Scientist: A tryptophan sits on a helix at this site, among tyrosines and charged side chains. The target is a teleost fish G protein subunit, alpha 15 (Gq class, tandem duplicate 3), possibly just one domain of it. The binder is a nanobody, numbered sequentially along its chain.

Target: MTESAIIIFWPSIFSSGTGESGKTTFIRQMRIIHGRGFSEEERRTFAKCIFQNIVTAMKAMTGAMTTLRIPYHNPENEMYATWLRDVNTVQVSQLERGYVDGIRRLWADSGIRACYSRRCEYQLLDSTEYYMSNLDRISAPDYIPTEQDVLRVRFPTTGIHDYSFTINKI

Starting nanobody: QVQLVESGGGLVQVGGSLRLSCVVSGSLFSLAEIGWYRQAPGKRREMVADIWGLDKTEYAGSVKGRFTISRDNAKKTSYLQMNNVKPEDTGVYYCRLAHNGDYWGQGTQVTVSS

The two are predicted to dock like this:
């Protein structure tokens, strides 16, 4: 009995989010529940996407600050927001300490927190608060994603990053 | 295309001062992480000083109190002020930019003579 039963169920449940959403999250949950979970090596492969999710989430909030006309509590944070919006998210392979510092400052800004509370009015990754609350751990040297960090990852719409797995006996 | 050009290297006497410059083109400069690194003959390249954000800095222990990193956003230029130089400061000094990639200059030689 060394084989695991891995059922690929592609739910017709769209719509719980935009871009990567419930389909890929469900597949990752099924892997955790029915498989051995993710090895350390496998979890490391998600680190880049986790970093890109963090940058994407903060860029979405800084964009919504403009759209919703919410001012930054600390005016210096507008400079950090402008700089962060210049970051090429797809090229992010690690969280540079300048990015971490800027994101930490922005997340602590009461204007950004008001913008977050109004997240139903724009598009924001549902993992935003989780990642921002764990920013120090995720940005540490030698960071290794946890299974929860992996579960929360959202992939861009242009690349389906499914792991196909063989269905074995149940 | 991002380019970094170091200048200001040369011969300096022990205890003297020297100022290095790094001019950056083709990238956003303000708030970016800018670093100075050095490589002595037979040694690995090592961090000397970093600046990021508005005014956050970090220095290698061997240069703290003697070297100062700064930048001028209008000129897209970073400076490394080297005071009270020592023989162990001899090496090739490289400028590094970390923003949308990791970019390096070609280096400038600093030689400290007694």

Colleague: That tryptophan is the target's W83. All the structures and binding outcomes here are computer predictions, not measurements.

Scientist: What happens with E33T in CDR1 plus L54H in CDR2?

Colleague: The pair is predicted to be harmless, with no gain. E33 has a salt bridge to target R97 but lies near the like-charged E96; threonine instead hydrogen-bonds to the target's G98 backbone. Histidine keeps L54's contact with target Y80 but lets go of E76 and M79. These trades may cancel, and the starting design remains the current lead.

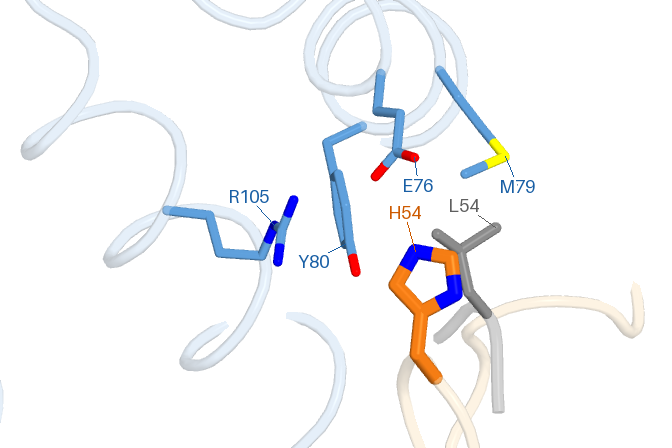
L54H beside target E76, M79, Y80 and R105, with the old side chain gray, the new one orange and target residues blue. These views use one predicted model apiece and draw its polar contacts as dashes; some don't hold up in repeat predictions, and the text doesn't count them.

Scientist: And E33F with N100Q in CDR3?

Colleague: A large predicted loss, with no reliable docking to inspect. Phenylalanine cannot form E33's salt bridge, and the longer glutamine may misplace the amide that N100 offers to the backbone of target D86 and N88. Either could be responsible.

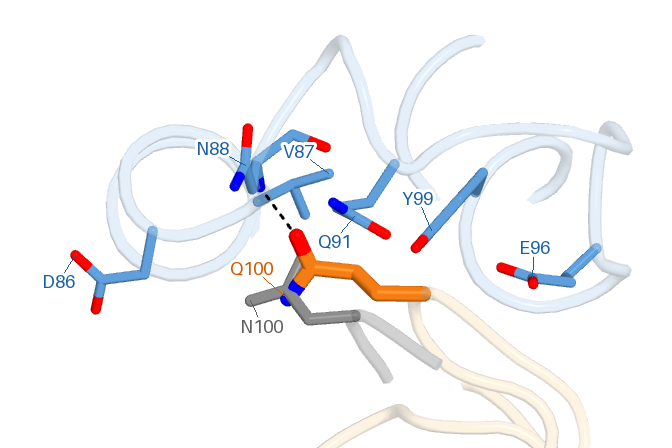
N100Q with target D86, V87, N88, Q91, E96 and Y99.

Scientist: What about L28E in CDR1?

Colleague: This candidate is a better predicted binder and becomes the current lead. Leucine rests against target W83 and D86, glutamate against D86 alone, while binder W52 picks up target D101. An acid beside an acid is an odd improvement, and the contacts don't really explain it.

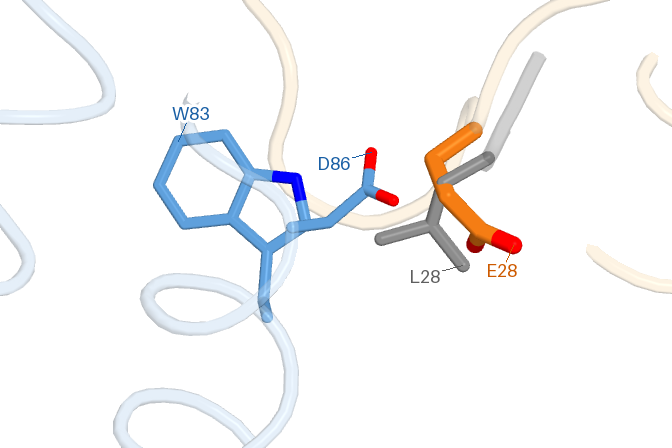
L28E next to target W83 and D86.

Scientist: How does K56R in CDR2 fare?

Colleague: Predicted binding is essentially unchanged, so lysine stays. Arginine turns a packing contact with target D101 into a salt bridge, but it still puts a positive charge near target R105, which may limit the benefit.

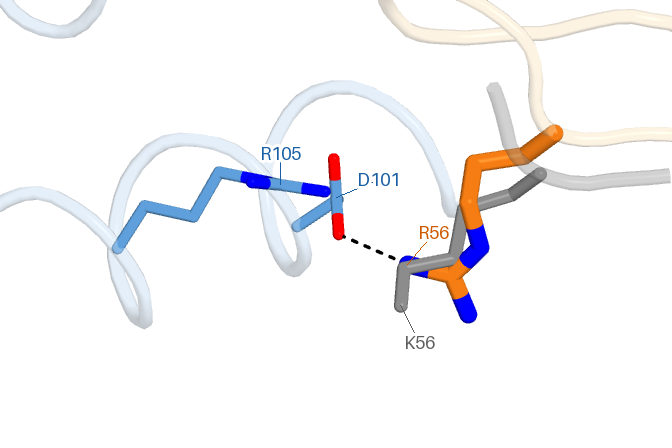
K56R with target D101 and R105.

Scientist: And S30G in CDR1?

Colleague: It is computed to be neutral and isn't kept. S30 makes a backbone hydrogen bond with target W83, whereas glycine has no lasting contact. That bond appears dispensable.

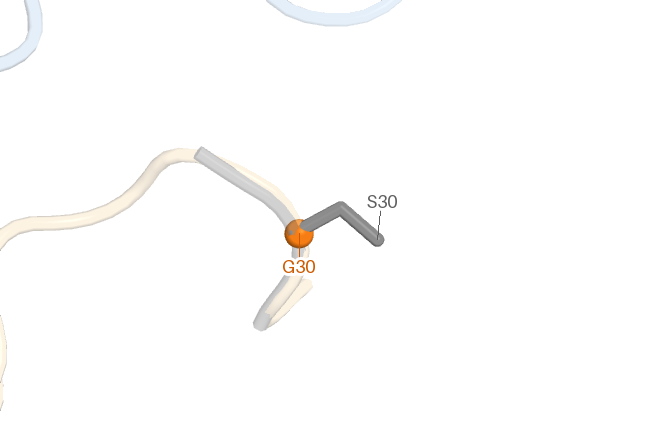
S30G, with no target residue close enough to be drawn.

Scientist: What does A98K do in CDR3?

Colleague: Neither a predicted gain nor a loss, so the current lead stands. Lysine keeps alanine's packing against target E96 and adds a salt bridge. Meanwhile, binder W52 loses target D101, and binder H99 loses its hydrogen bond to target Y99, possibly offsetting the new charge pair.

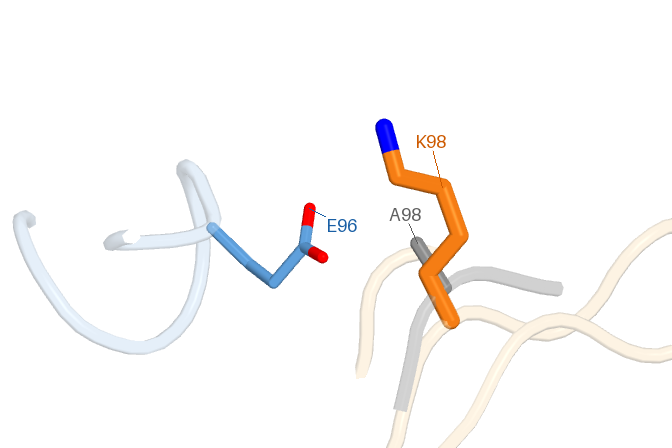
A98K beside target E96.

Scientist: Suppose S30G comes together with L31G?

Colleague: That gives a large predicted gain, and both swaps enter the current lead. S30's hydrogen bond goes, as does L31's packing against target M79, Y80 and W83; the glycines only graze the surface. But binder A32 now settles against W83, H99 hydrogen-bonds to it, and L54 packs against M79, although E33 loses its packing on target R97.

Since S30G alone changes little, the benefit probably comes from L31G or the combination. Glycine allows backbone shapes that other residues resist, so a slimmer, more pliable CDR1 may let its neighbors fit better.

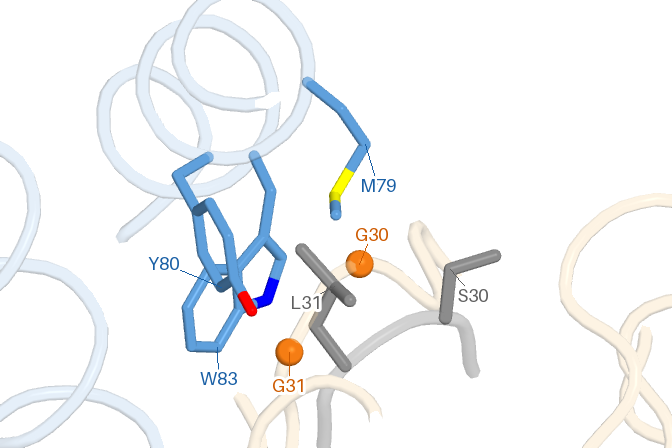
L31G and S30G near target M79, Y80 and W83.

Scientist: How about G30P with A32S?

Colleague: The pair is computed to be strongly unfavorable. Proline adds packing against target M79 and Y80 and a backbone hydrogen bond with W83, while serine swaps alanine's packing on W83 for a hydrogen bond. Elsewhere, binder L54 leaves M79, K56 stops packing on target D101, and H99 loses its bond to target Y99. A stiffer loop or a polar group against the tryptophan could be the cause.

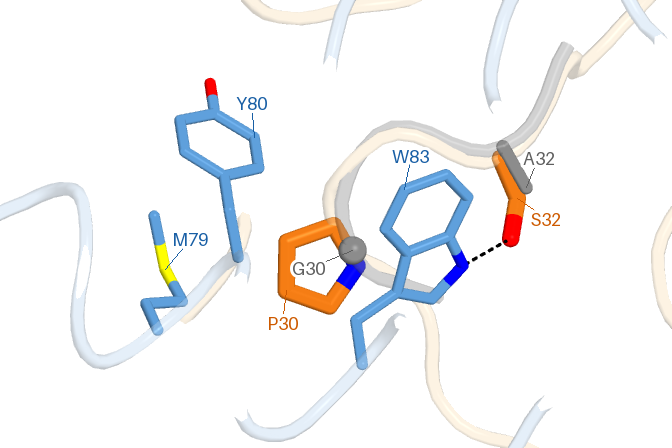
G30P and A32S with target M79, Y80 and W83.

Scientist: What about E33T combined with A98K?

Colleague: Together they are predicted to be helpful, and both join the current lead. Threonine gives up the salt bridge to target R97 but replaces a like-charge encounter with E96 by a hydrogen bond. Lysine packs against E96, this time without a salt bridge. Binder D102 is no longer close to that acid, D50 gains packing on R97, and E28 gains it on W83.

Less charge repulsion around E96 is a plausible reason. Both swaps appear in earlier neutral candidates, though, so the effect may need the pairing or the glycines in CDR1.

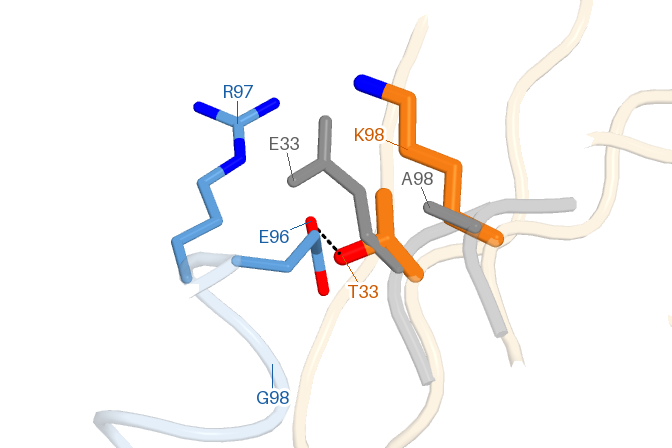
E33T and A98K with target E96, R97 and G98.

Scientist: And G31R with K56F?

Colleague: A much poorer predicted binder, with no dependable bound structure. Arginine brings bulk and charge to where glycine skims target M79, Y80 and W83. Phenylalanine cannot keep the salt bridge that K56 now makes with target D101. Their effects can't be separated.

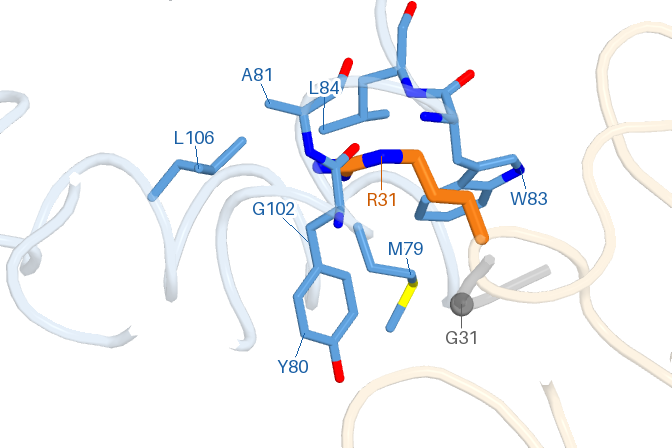
G31R laid onto the earlier design's pose, amid target M79, Y80, W83, L84 and L106.

Scientist: What comes of G31W with H99A?

Colleague: A predicted loss. The binder shifts, and the new tryptophan makes extensive contact with the target, including Y80, W83, L84, Y99, I103 and L106. Alanine, however, drops H99's hydrogen bonds and packing around target W83, D86 and Y99. Binder A32 also leaves W83, and T33 loses E96. The new hydrophobic contacts apparently don't repay what is given up.

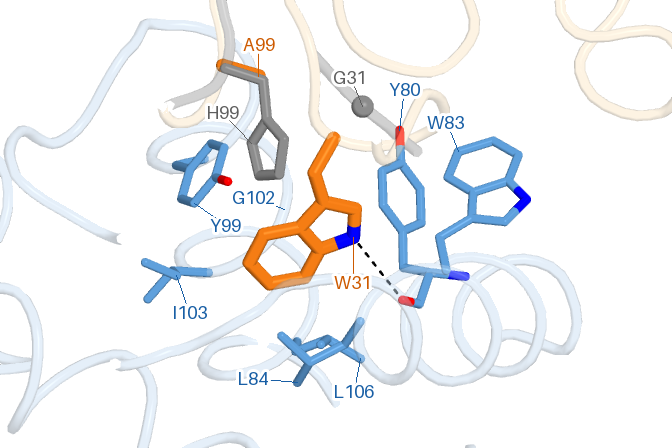
G31W and H99A, with the old binder laid onto the new pose, near target Y80, W83, L84, Y99, I103 and L106.

Scientist: How do D50G and G53D in CDR2 do?

Colleague: They are predicted to be very harmful, and no convincing complex emerges. Glycine removes D50's packing and salt bridge with target R97. Aspartate adds an acid where G53 lies just within reach of target Y80 and D101, which might cause crowding or repulsion. Neither swap is tested alone.

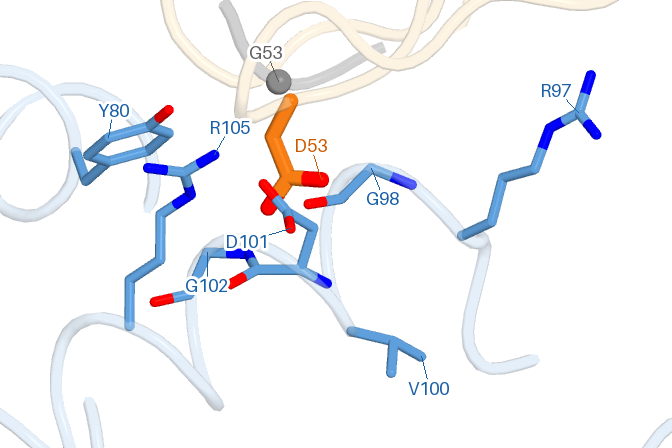
G53D laid onto the earlier design's pose, near target Y80, R97, D101 and R105.

Scientist: What about H99S by itself?

Colleague: The predicted loss is large. Histidine hydrogen-bonds to target W83, D86 and Y99 and packs against all three plus V87. Serine manages only a backbone hydrogen bond with Y99, and binder D50 loses packing on target R97. Serine seems too small to span this spot.

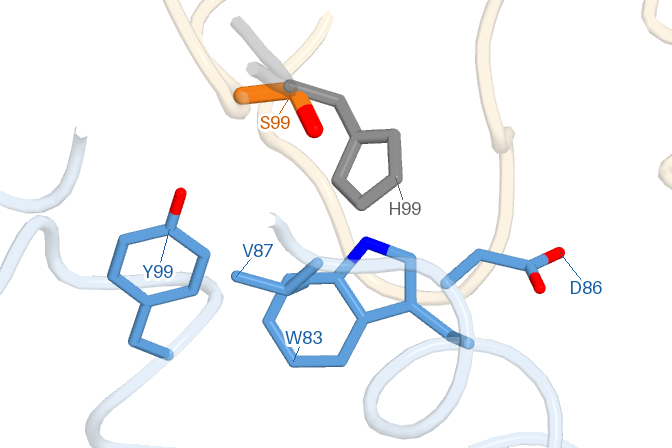
H99S with target W83, D86, V87 and Y99.

Scientist: And H99N?

Colleague: This too is computed to be highly unfavorable. Asparagine can mimic some of histidine's hydrogen bonding, yet here it merely rests against target Y99. Its neighbor N100 finds new contacts with target V92 and Y99 but loses V87 and the D86 backbone. Polarity alone appears insufficient, so the ring's shape probably matters too.

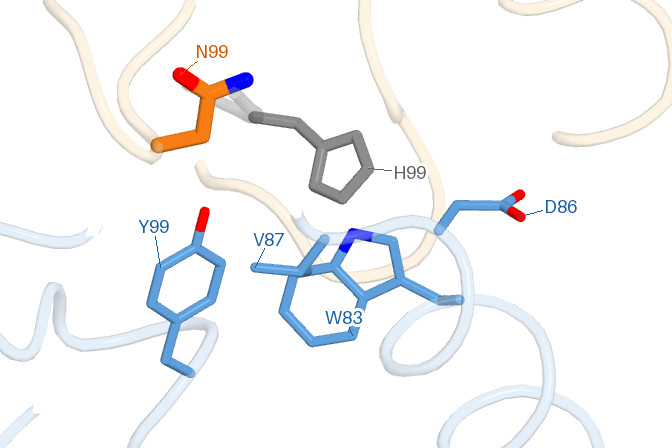
H99N with target W83, D86, V87 and Y99.

Scientist: What about H99F with N100L?

Colleague: That candidate is a far poorer predicted binder and has no trustworthy pose. Both side chains are nonpolar, so they cannot supply the hydrogen bonds that histidine and asparagine offer around target W83, D86 and N88. That is a likely cause, though it can't be pinned on either swap.

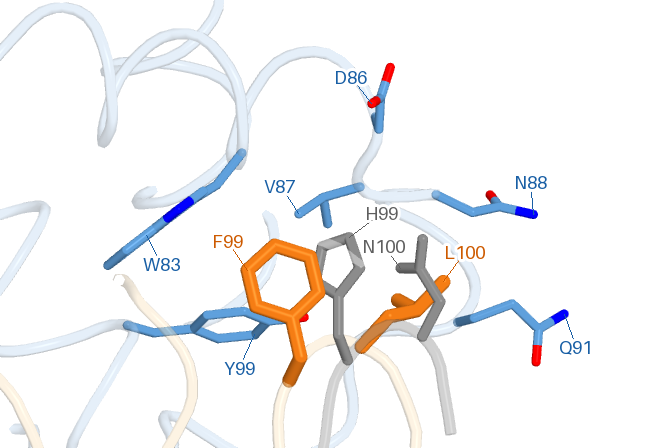
H99F and N100L with target W83, D86, V87, N88, Q91 and Y99.

Scientist: Which design comes out best overall?

Colleague: The one carrying L28E, S30G, L31G, E33T and A98K. It is a far better predicted binder than the start, with a confidently modelled interface.

Final nanobody: QVQLVESGGGLVQVGGSLRLSCVVSGSEFGGATIGWYRQAPGKRREMVADIWGLDKTEYAGSVKGRFTISRDNAKKTSYLQMNNVKPEDTGVYYCRLKHNGDYWGQGTQVTVSS

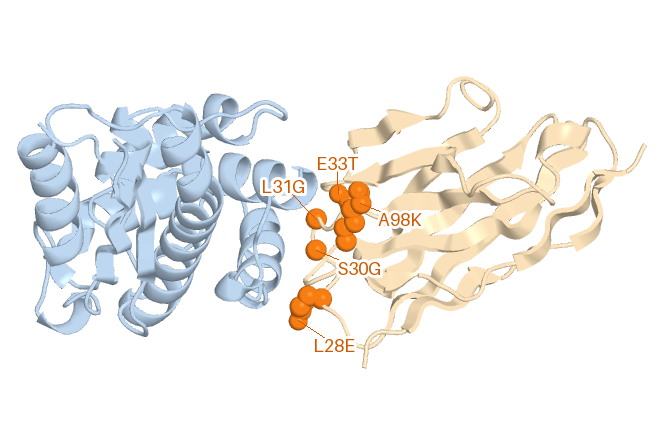
The whole final complex, with the target pale blue, the binder pale orange and side chains that differ from the start as orange spheres.

Scientist: So what does this target want from a binder?

Colleague: The predictions most clearly favor histidine at binder position 99, both packing and hydrogen-bonding among target W83, D86, V87 and Y99, with N100 beside it bonding to the target backbone. In CDR1 they favor glutamate at 28 and glycines at 30 and 31, with A32 against W83. Near target E96, they favor a small polar residue at 33 paired with lysine at 98.

In the modelled CDR2, W52 and L54 supply packing, the acids D50 and E58 pair with target R97, D55 pairs with R105, and K56 with D101, though few of these roles are tested singly. The predictions argue against replacing H99 with serine or asparagine and, less certainly because the swaps come in pairs, against stiffening or enlarging positions 30 and 31 or stripping the polar groups from 50, 56 and 100.